The binder covered an exposed β-strand on a bacterial MobA-like NTP transferase domain-containing protein, along with the helices and proline-bearing loops around it.

Target sequence: MQRITGILLAAGSGTRFGGNKLLASLDNGVAVGVKSVRQLRSVLEEVVVVIRPADADLQRLLAGESVILVPCPRAHEGMGASLACGIAAAHAADAWLIALADMPYISTPTLQQLAGALQAGRELVAPVYSGQRGHPVGFSSDYRTELLALPKTGGARSVLTRYENRITLVATNDPGILHDIDEQSDLPSPATS

Starting minibinder, 63 residues: RARLYFLDPDEYGMSPRIVKRDGDRVLGVASYKDENDDRMDWIYLAEETDRGLRLLDVDVVKE

Predicted complex (target, then binder):
Amino acid sequence: MQRITGILLAAGSGTRFGGNKLLASLDNGVAVGVKSVRQLRSVLEEVVVVIRPADADLQRLLAGESVILVPCPRAHEGMGASLACGIAAAHAADAWLIALADMPYISTPTLQQLAGALQAGRELVAPVYSGQRGHPVGFSSDYRTELLALPKTGGARSVLTRYENRITLVATNDPGILHDIDEQSDLPSPATS
Amino acid sequence: RARLYFLDPDEYGMSPRIVKRDGDRVLGVASYKDENDDRMDWIYLAEETDRGLRLLDVDVVKE
């Protein structure tokens, strides 16, 4: 049985949002960051969440969730640094499912399909909706060294591009694989009726 | 509940230490330098369990 660890990248800034977007509430009252954690936890037994140490409110928000928090002081260097922190904390895993904390709309069936492909021994997996590749993305441990070197060479996209012919594409009807929260207008509006 | 994992200080830059232990509760500090080379403290309260430290609260302050 493959041990799959989720890596949730939560150390980004929310500059266009005007505050910490992961603390913002969705239309059911659940914070964006909590929703992103819980969607991964619904499919994976182990989830590592990479955070900035300076984000005390996010750290308190997530203290109650069943996750492993990894403070990453180098997260300001870019997404590659954050991912390397997560991979290092999850070094014993056979595969990783790498997700972004500002994408809280990914469906459980999508996550089950991606995890299933990794369980079946696929080395690179990514979802596709309407011809567009999205998130999260999965890597087998065969890519550990390249992922740990990302702070010096670039983001996970460069690894996907280099090995594009090895990617198992998972067709989905889930637009959430493309939907991030970047501005206040990206949040759902309360319905009045 | 969330658990804390601190990476190697030489590579990833946090130096955790326990300041006080009272029964199952642990008060600790993890010191680091931020992007401006300022010294910062991550102050955490955790509960020791059979499976490690469970995070109860955290604060970040500048030294």
């Amino acid at each position: 049985m493959q041990r799959i660890t989720g890596i949730l990248l939560a150390a980004g800034s929310g500059t266009r949002f005007g505050g910490n977007k992961l603390l913002a509430s969705l239309d059911n009252g659940v914070a964006v960051g909590v929703k992103s954690v819980r969607q991964l936890r619904s499919v994976l037994e182990e989830v590592v969440v990479v955070i900035r140490p300076a984000d005390a409110d996010l750290q308190r928000l997530l203290a109650g969730e069943s996750v492993i928090l990894v403070p990453c002081p180098r997260a300001h260097e870019g997404m590659g640094a954050s991912l390397a922190c997560g991979i290092a904390a999850a070094h014993a895993a056979d595969a990783w499912l790498i997700a972004l904390a500002d994408m809280p709309y990914i469906s459980t069936p999508t996550l089950q399909q991606l995890a299933g492909a990794l369980q079946a021994g696929r080395e690179l997996v990514a979802p596709v909706y309407s011809g567009q590749r999205g998130h999260p993305v999965g890597f087998s441990s065969d890519y550990r060294t390249e992922l740990l070197a990302l702070p010096k060479t670039g983001g996970a996209r460069s690894v996907l591009t280099r090995y594009e012919n090895r990617i198992t594409l998972v067709a989905t009807n889930d637009p959430g694989i493309l939907h991030d929260i970047d501005e206040q207008s990206d949040l759902p509006s309360p319905a009045t009726s | 509940r969330a658990r804390l994992y601190f990476l190697d200080p030489d590579e990833y830059g946090m130096s955790p230490r326990i300041v006080k232990r009272d029964g199952d509760r642990v008060l600790g500090v993890a010191s680091y330098k931020d992007e401006n080379d300022d010294r910062m403290d991550w102050i955490y309260l955790a509960e020791e369990t059979d499976r490690g430290l469970r995070l109860l609260d955290v604060d970040v302050v500048k030294e």

The binder's first strand paired with target Val67 and Leu69. Its following loop lay against target Cys85, Ala88 and Ala89, while later strands reached Pro53, Gln59 and Arg60. All structures here were computed, and every outcome is a prediction drawn from a modelled interface, not a measurement. Each variant was compared with the baseline, the best design up to that point.

## Position 5

Asparagine in place of the binder's Tyr5 was predicted to strengthen binding greatly. Tyrosine had rested against target Val70 and Ala89, whereas asparagine kept only the backbone pairing with Leu69. Elsewhere, binder Val58 gained target Ala56 and binder Val60 lost Ala54. These contacts hardly explain the gain, though the ring may have fitted poorly beside the paired strands. This variant became the baseline.

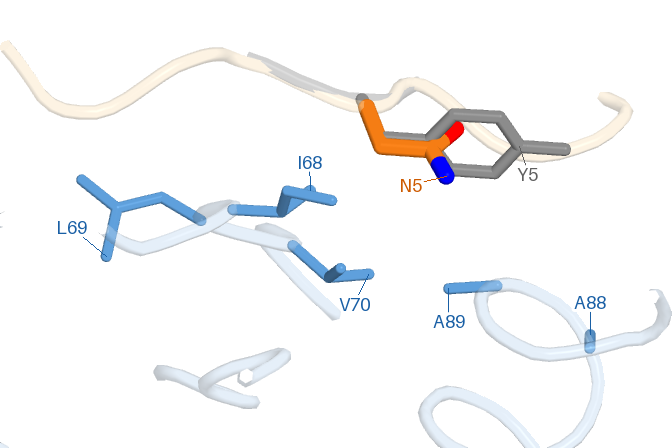
Asparagine in place of Tyr5 near Leu69, Val70 and Ala89, with the old side chain gray, the new one orange and target residues blue. In every panel, a dashed line is a polar contact in that particular model; the text counts only contacts that most of the models share.

## Positions 7, 12 and 32

With isoleucine in place of Leu7, valine in place of Tyr12 and asparagine in place of Tyr32, predicted binding was greatly diminished. Isoleucine kept leucine's partners, but Val12 lost target Ala84 and Ala88, and Asn32 lost Pro53. Reduced nonpolar coverage may have mattered, although no substitution could be blamed individually.

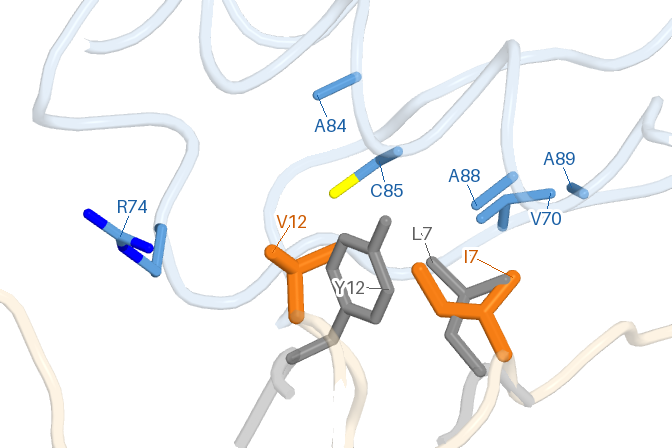
Isoleucine in place of Leu7 and valine in place of Tyr12, with target Val70, Cys85, Ala88 and Ala89.

## Position 2

The form with phenylalanine in place of Ala2 performed worse than the baseline in the model. Alanine had nestled against target Ala63 and Leu69 and made backbone hydrogen bonds with Ala63 and Glu65. Phenylalanine lost these and merely grazed Ile68, suggesting that the ring was too large to let the backbone approach.

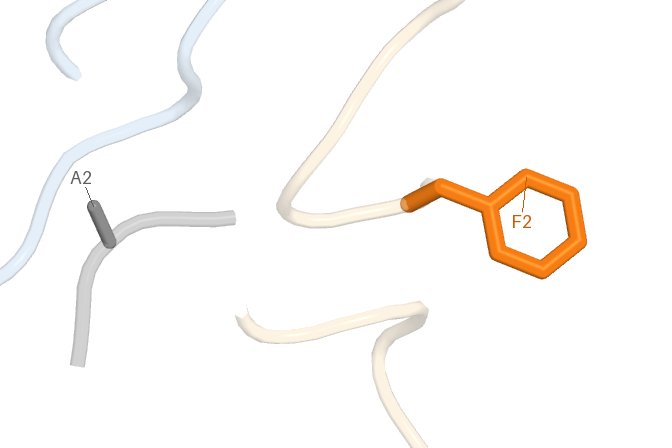
Phenylalanine in place of Ala2, with the old binder laid onto the new pose and no target residue near enough to draw.

## Positions 3, 5 and 41

The model indicated that tyrosine in place of Arg3, arginine in place of Asn5 and histidine in place of Asp41 together strengthened the interface. Tyr3 preserved the strand pairing. Arg5 lay against target Ile68 and Ala89 and hydrogen-bonded to the Ala89 backbone, while position 41 had no lasting contact before or after. Binder Glu11 also gained a backbone hydrogen bond to target Arg74. Credit could not be divided, and all three substitutions entered the baseline.

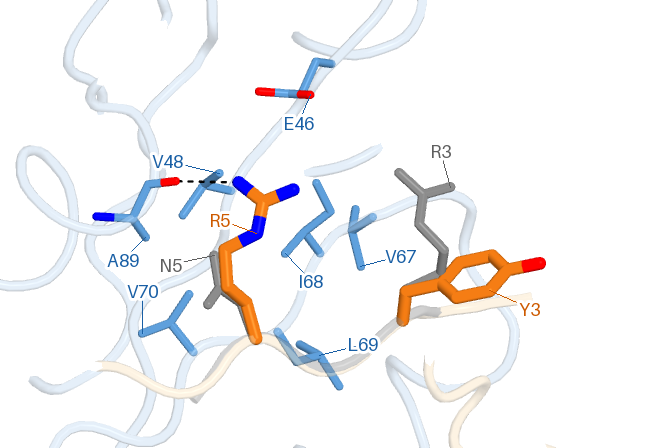
Arginine in place of Asn5 and tyrosine in place of Arg3, with target Val67, Ile68, Leu69 and Ala89.

## Position 11

Arginine in place of Glu11 likely left complex formation about the same. Both residues made a backbone hydrogen bond with target Arg74, which may explain why reversing the side-chain charge mattered little. Glutamate stayed.

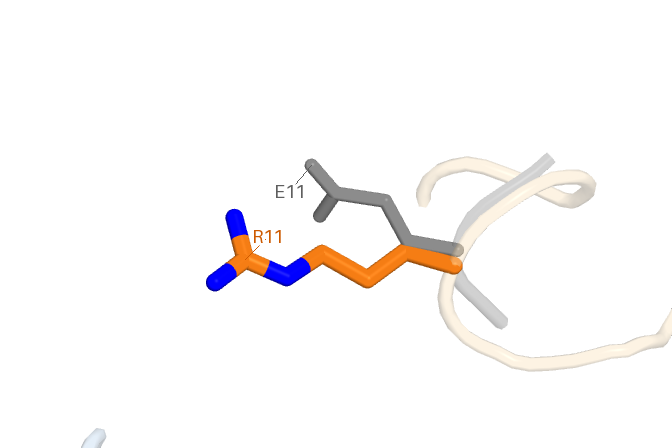
Arginine in place of Glu11, with no target residue near enough to draw.

## Position 12

Alanine in place of Tyr12 left predicted binding essentially unchanged. Tyrosine had touched target Cys85 in this baseline, while alanine only brushed Pro73 and Arg74. The ring thus appeared dispensable here, though the baseline retained it.

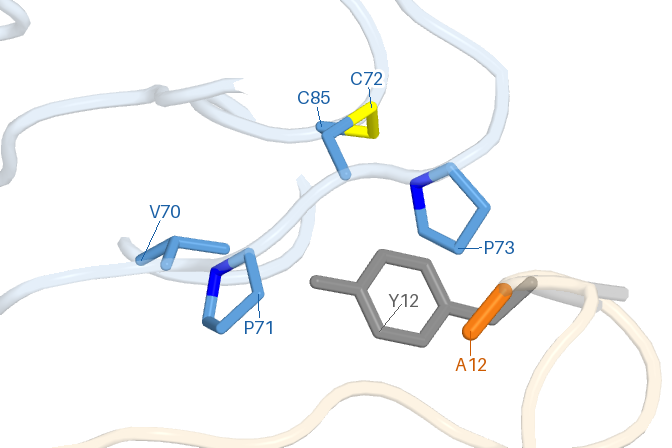
Alanine in place of Tyr12, with target Pro71, Pro73 and Cys85.

## Position 42

With methionine in place of Trp42, on the binder's fourth strand, predicted binding was enhanced. Methionine kept the contacts with target Pro53 and Pro71 but gave up tryptophan's hydrogen bond to Gln59. Binder Leu4 and Phe6 now reached Pro71, and Tyr32 hydrogen-bonded to the target's Ala54 backbone. A slimmer, flexible side chain may have let its neighbours settle closer. This variant became the baseline.

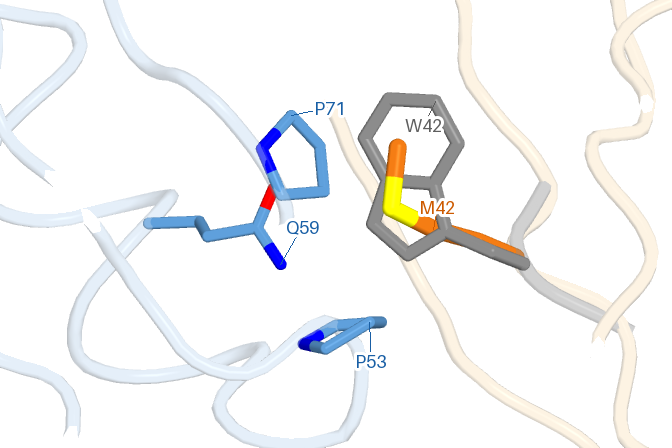
Methionine in place of Trp42, with target Pro53, Gln59 and Pro71.

## Positions 2, 12 and 57

The form with tyrosine in place of Ala2, glutamate in place of Tyr12 and serine in place of Asp57 performed far worse than the baseline in the model. Tyr2 lost alanine's backbone hydrogen bonds, Glu12 exchanged target Cys85 and Ala88 for Pro73, and Ser57 lost the salt bridge to Arg60. Bulk at position 2 was again a suspect, but the other losses could have contributed.

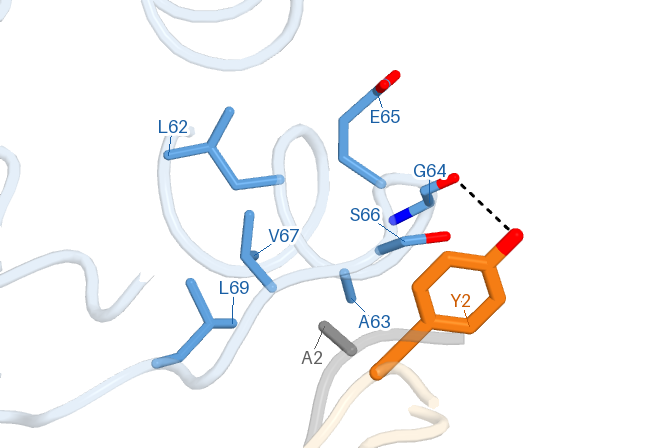
Tyrosine in place of Ala2, with target Ala63, Glu65, Ser66 and Leu69.

## Positions 12, 32 and 57

According to the model, phenylalanine in place of both Tyr12 and Tyr32, with proline in place of Asp57, weakened the interface. Both rings kept their nonpolar partners, but Phe32, lacking a hydroxyl, lost the bond to target Ala54. The position 57 salt bridge vanished, as did binder Val58's contacts with target Ala56, Gln59 and Arg60. Proline may have distorted this strand, although it was not tested alone.

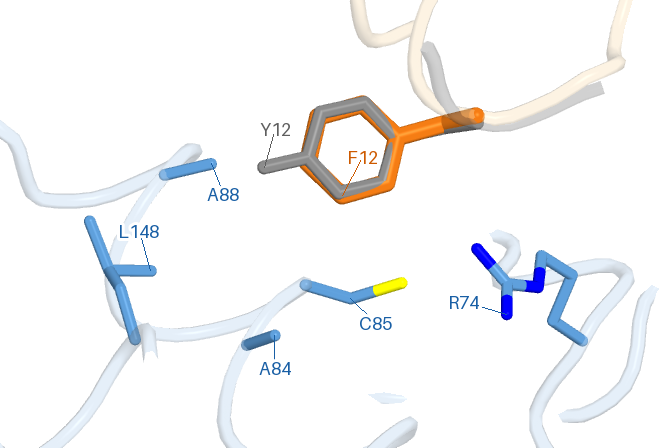
Phenylalanine in place of Tyr12, with target Ala84, Cys85 and Ala88.

## Position 35

Leucine in place of Glu35 likely had little effect on complex formation. Either loop residue leaned on target His76, so the contact apparently did not need a charge. Glutamate was retained.

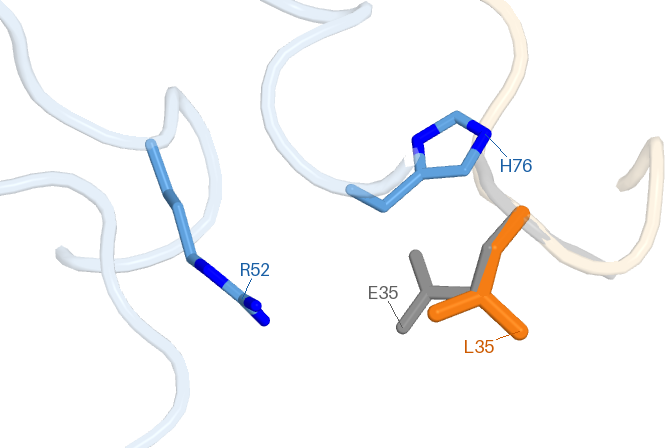
Leucine in place of Glu35, with target Arg52 and His76.

## Positions 1, 2 and 32

Valine in place of Arg1, with phenylalanine in place of both Ala2 and Tyr32, was predicted to weaken binding greatly. Val1 gained a backbone hydrogen bond to target Ser66, but Phe2 lost those to Ala63 and Glu65, and Phe32 lost the one to Ala54. Only the position 2 substitution had been unfavorable in isolation, so it plausibly explained part of the decline.

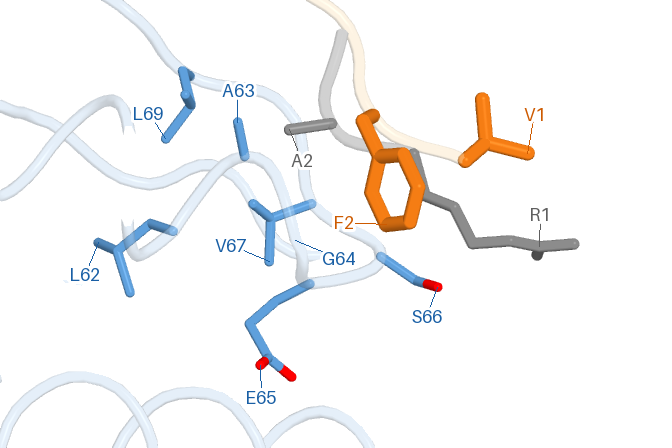
Phenylalanine in place of Ala2 and valine in place of Arg1, with target Ala63, Glu65 and Ser66.

## Positions 32, 34 and 35

With arginine in place of Tyr32, threonine in place of Asp34 and aspartate in place of Glu35, predicted binding was diminished. Arg32 kept target Pro73 but lost Pro53 and the Ala54 hydrogen bond, while neither Thr34 nor Asp35 held on to His76. Aromatic rings stack well on proline, so losing tyrosine was one possible cause.

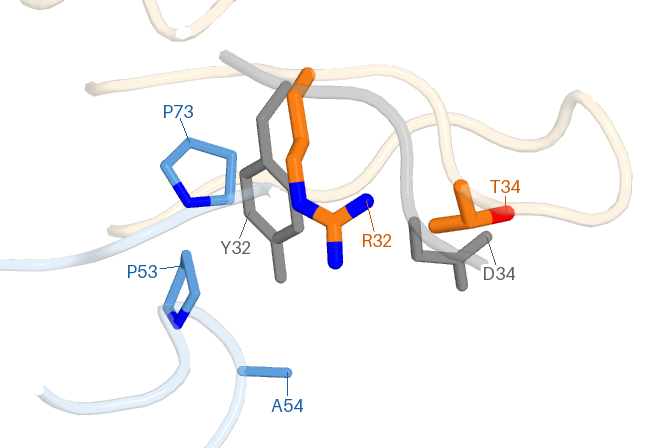
Arginine in place of Tyr32 and threonine in place of Asp34, with target Pro53, Ala54 and Pro73.

## Position 58

The form with isoleucine in place of Val58 was computed to perform on a par with the baseline. It lost target Ala56 but kept Gln59 and the backbone hydrogen bond to Arg60. The extra carbon brought no evident benefit, and valine stayed.

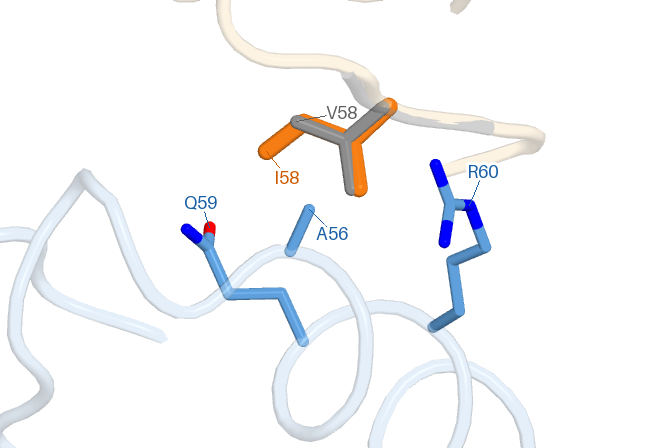
Isoleucine in place of Val58, with target Ala56, Gln59 and Arg60.

## Positions 1, 3 and 5

In the model, methionine in place of Arg1, arginine in place of Tyr3 and tyrosine in place of Arg5 greatly weakened the interface. Position 1 remained peripheral and the strand pairing survived, but Tyr5 lost target Ala89, and binder Asp59 lost its salt bridge to Arg60. This fitted the earlier inference that tyrosine suited position 5 poorly, without isolating it.

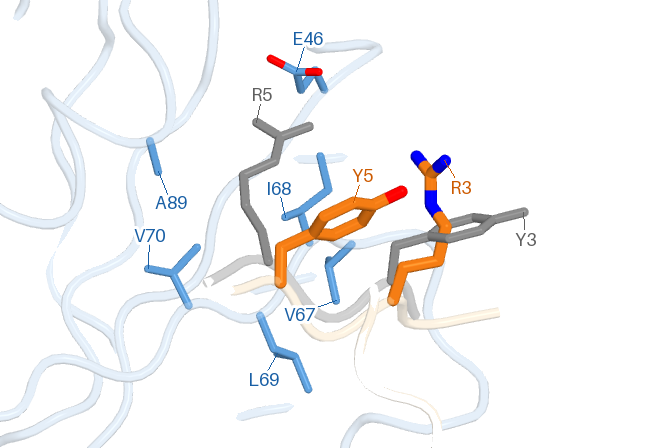
Tyrosine in place of Arg5 and arginine in place of Tyr3, with target Val67, Ile68, Leu69 and Ala89.

## Position 5 again

Alanine in place of Arg5 likely left complex formation largely unaffected. The contacts with target Ile68 and Ala89 disappeared, while the backbone pairing with Leu69 remained. Arginine stayed, but avoiding tyrosine seemed to matter more than anything its side chain added.

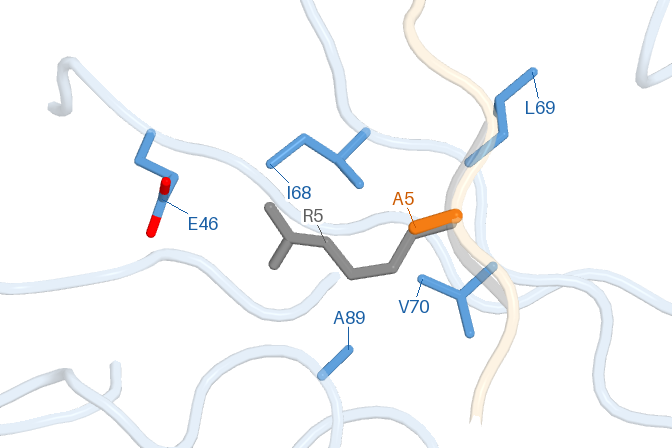
Alanine in place of Arg5, with target Ile68, Leu69 and Ala89.

The best design overall carried Tyr3, Arg5, His41 and Met42. It was predicted to bind far better than the starting binder, with a confidently modelled interface.

Final sequence: RAYLRFLDPDEYGMSPRIVKRDGDRVLGVASYKDENDDRMHMIYLAEETDRGLRLLDVDVVKE

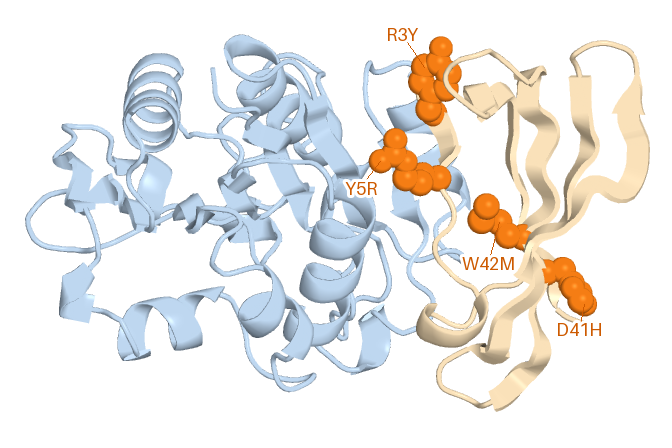
The final complex, with the target pale blue, the binder pale orange and side chains that differ from the start as orange spheres.

The predictions favored backbone pairing of binder positions 2, 3 and 5 with the target from Ala63 to Leu69. Position 2 did best with small alanine, and position 5 accepted asparagine, arginine or alanine. Against target Pro53 and Pro71, flexible methionine was preferred to tryptophan at position 42.

With less certainty, since they were never changed alone, the predictions supported keeping Tyr32 against the target's prolines and Asp57 opposite Arg60. Leu7 covered the nonpolar patch around target Cys85, and Asp59 also paired with Arg60, though neither was tested in isolation. Binder positions 11, 12, 35 and 58 tolerated the single substitutions tried. The clearest things to avoid were an aromatic ring at position 2 and tyrosine at position 5.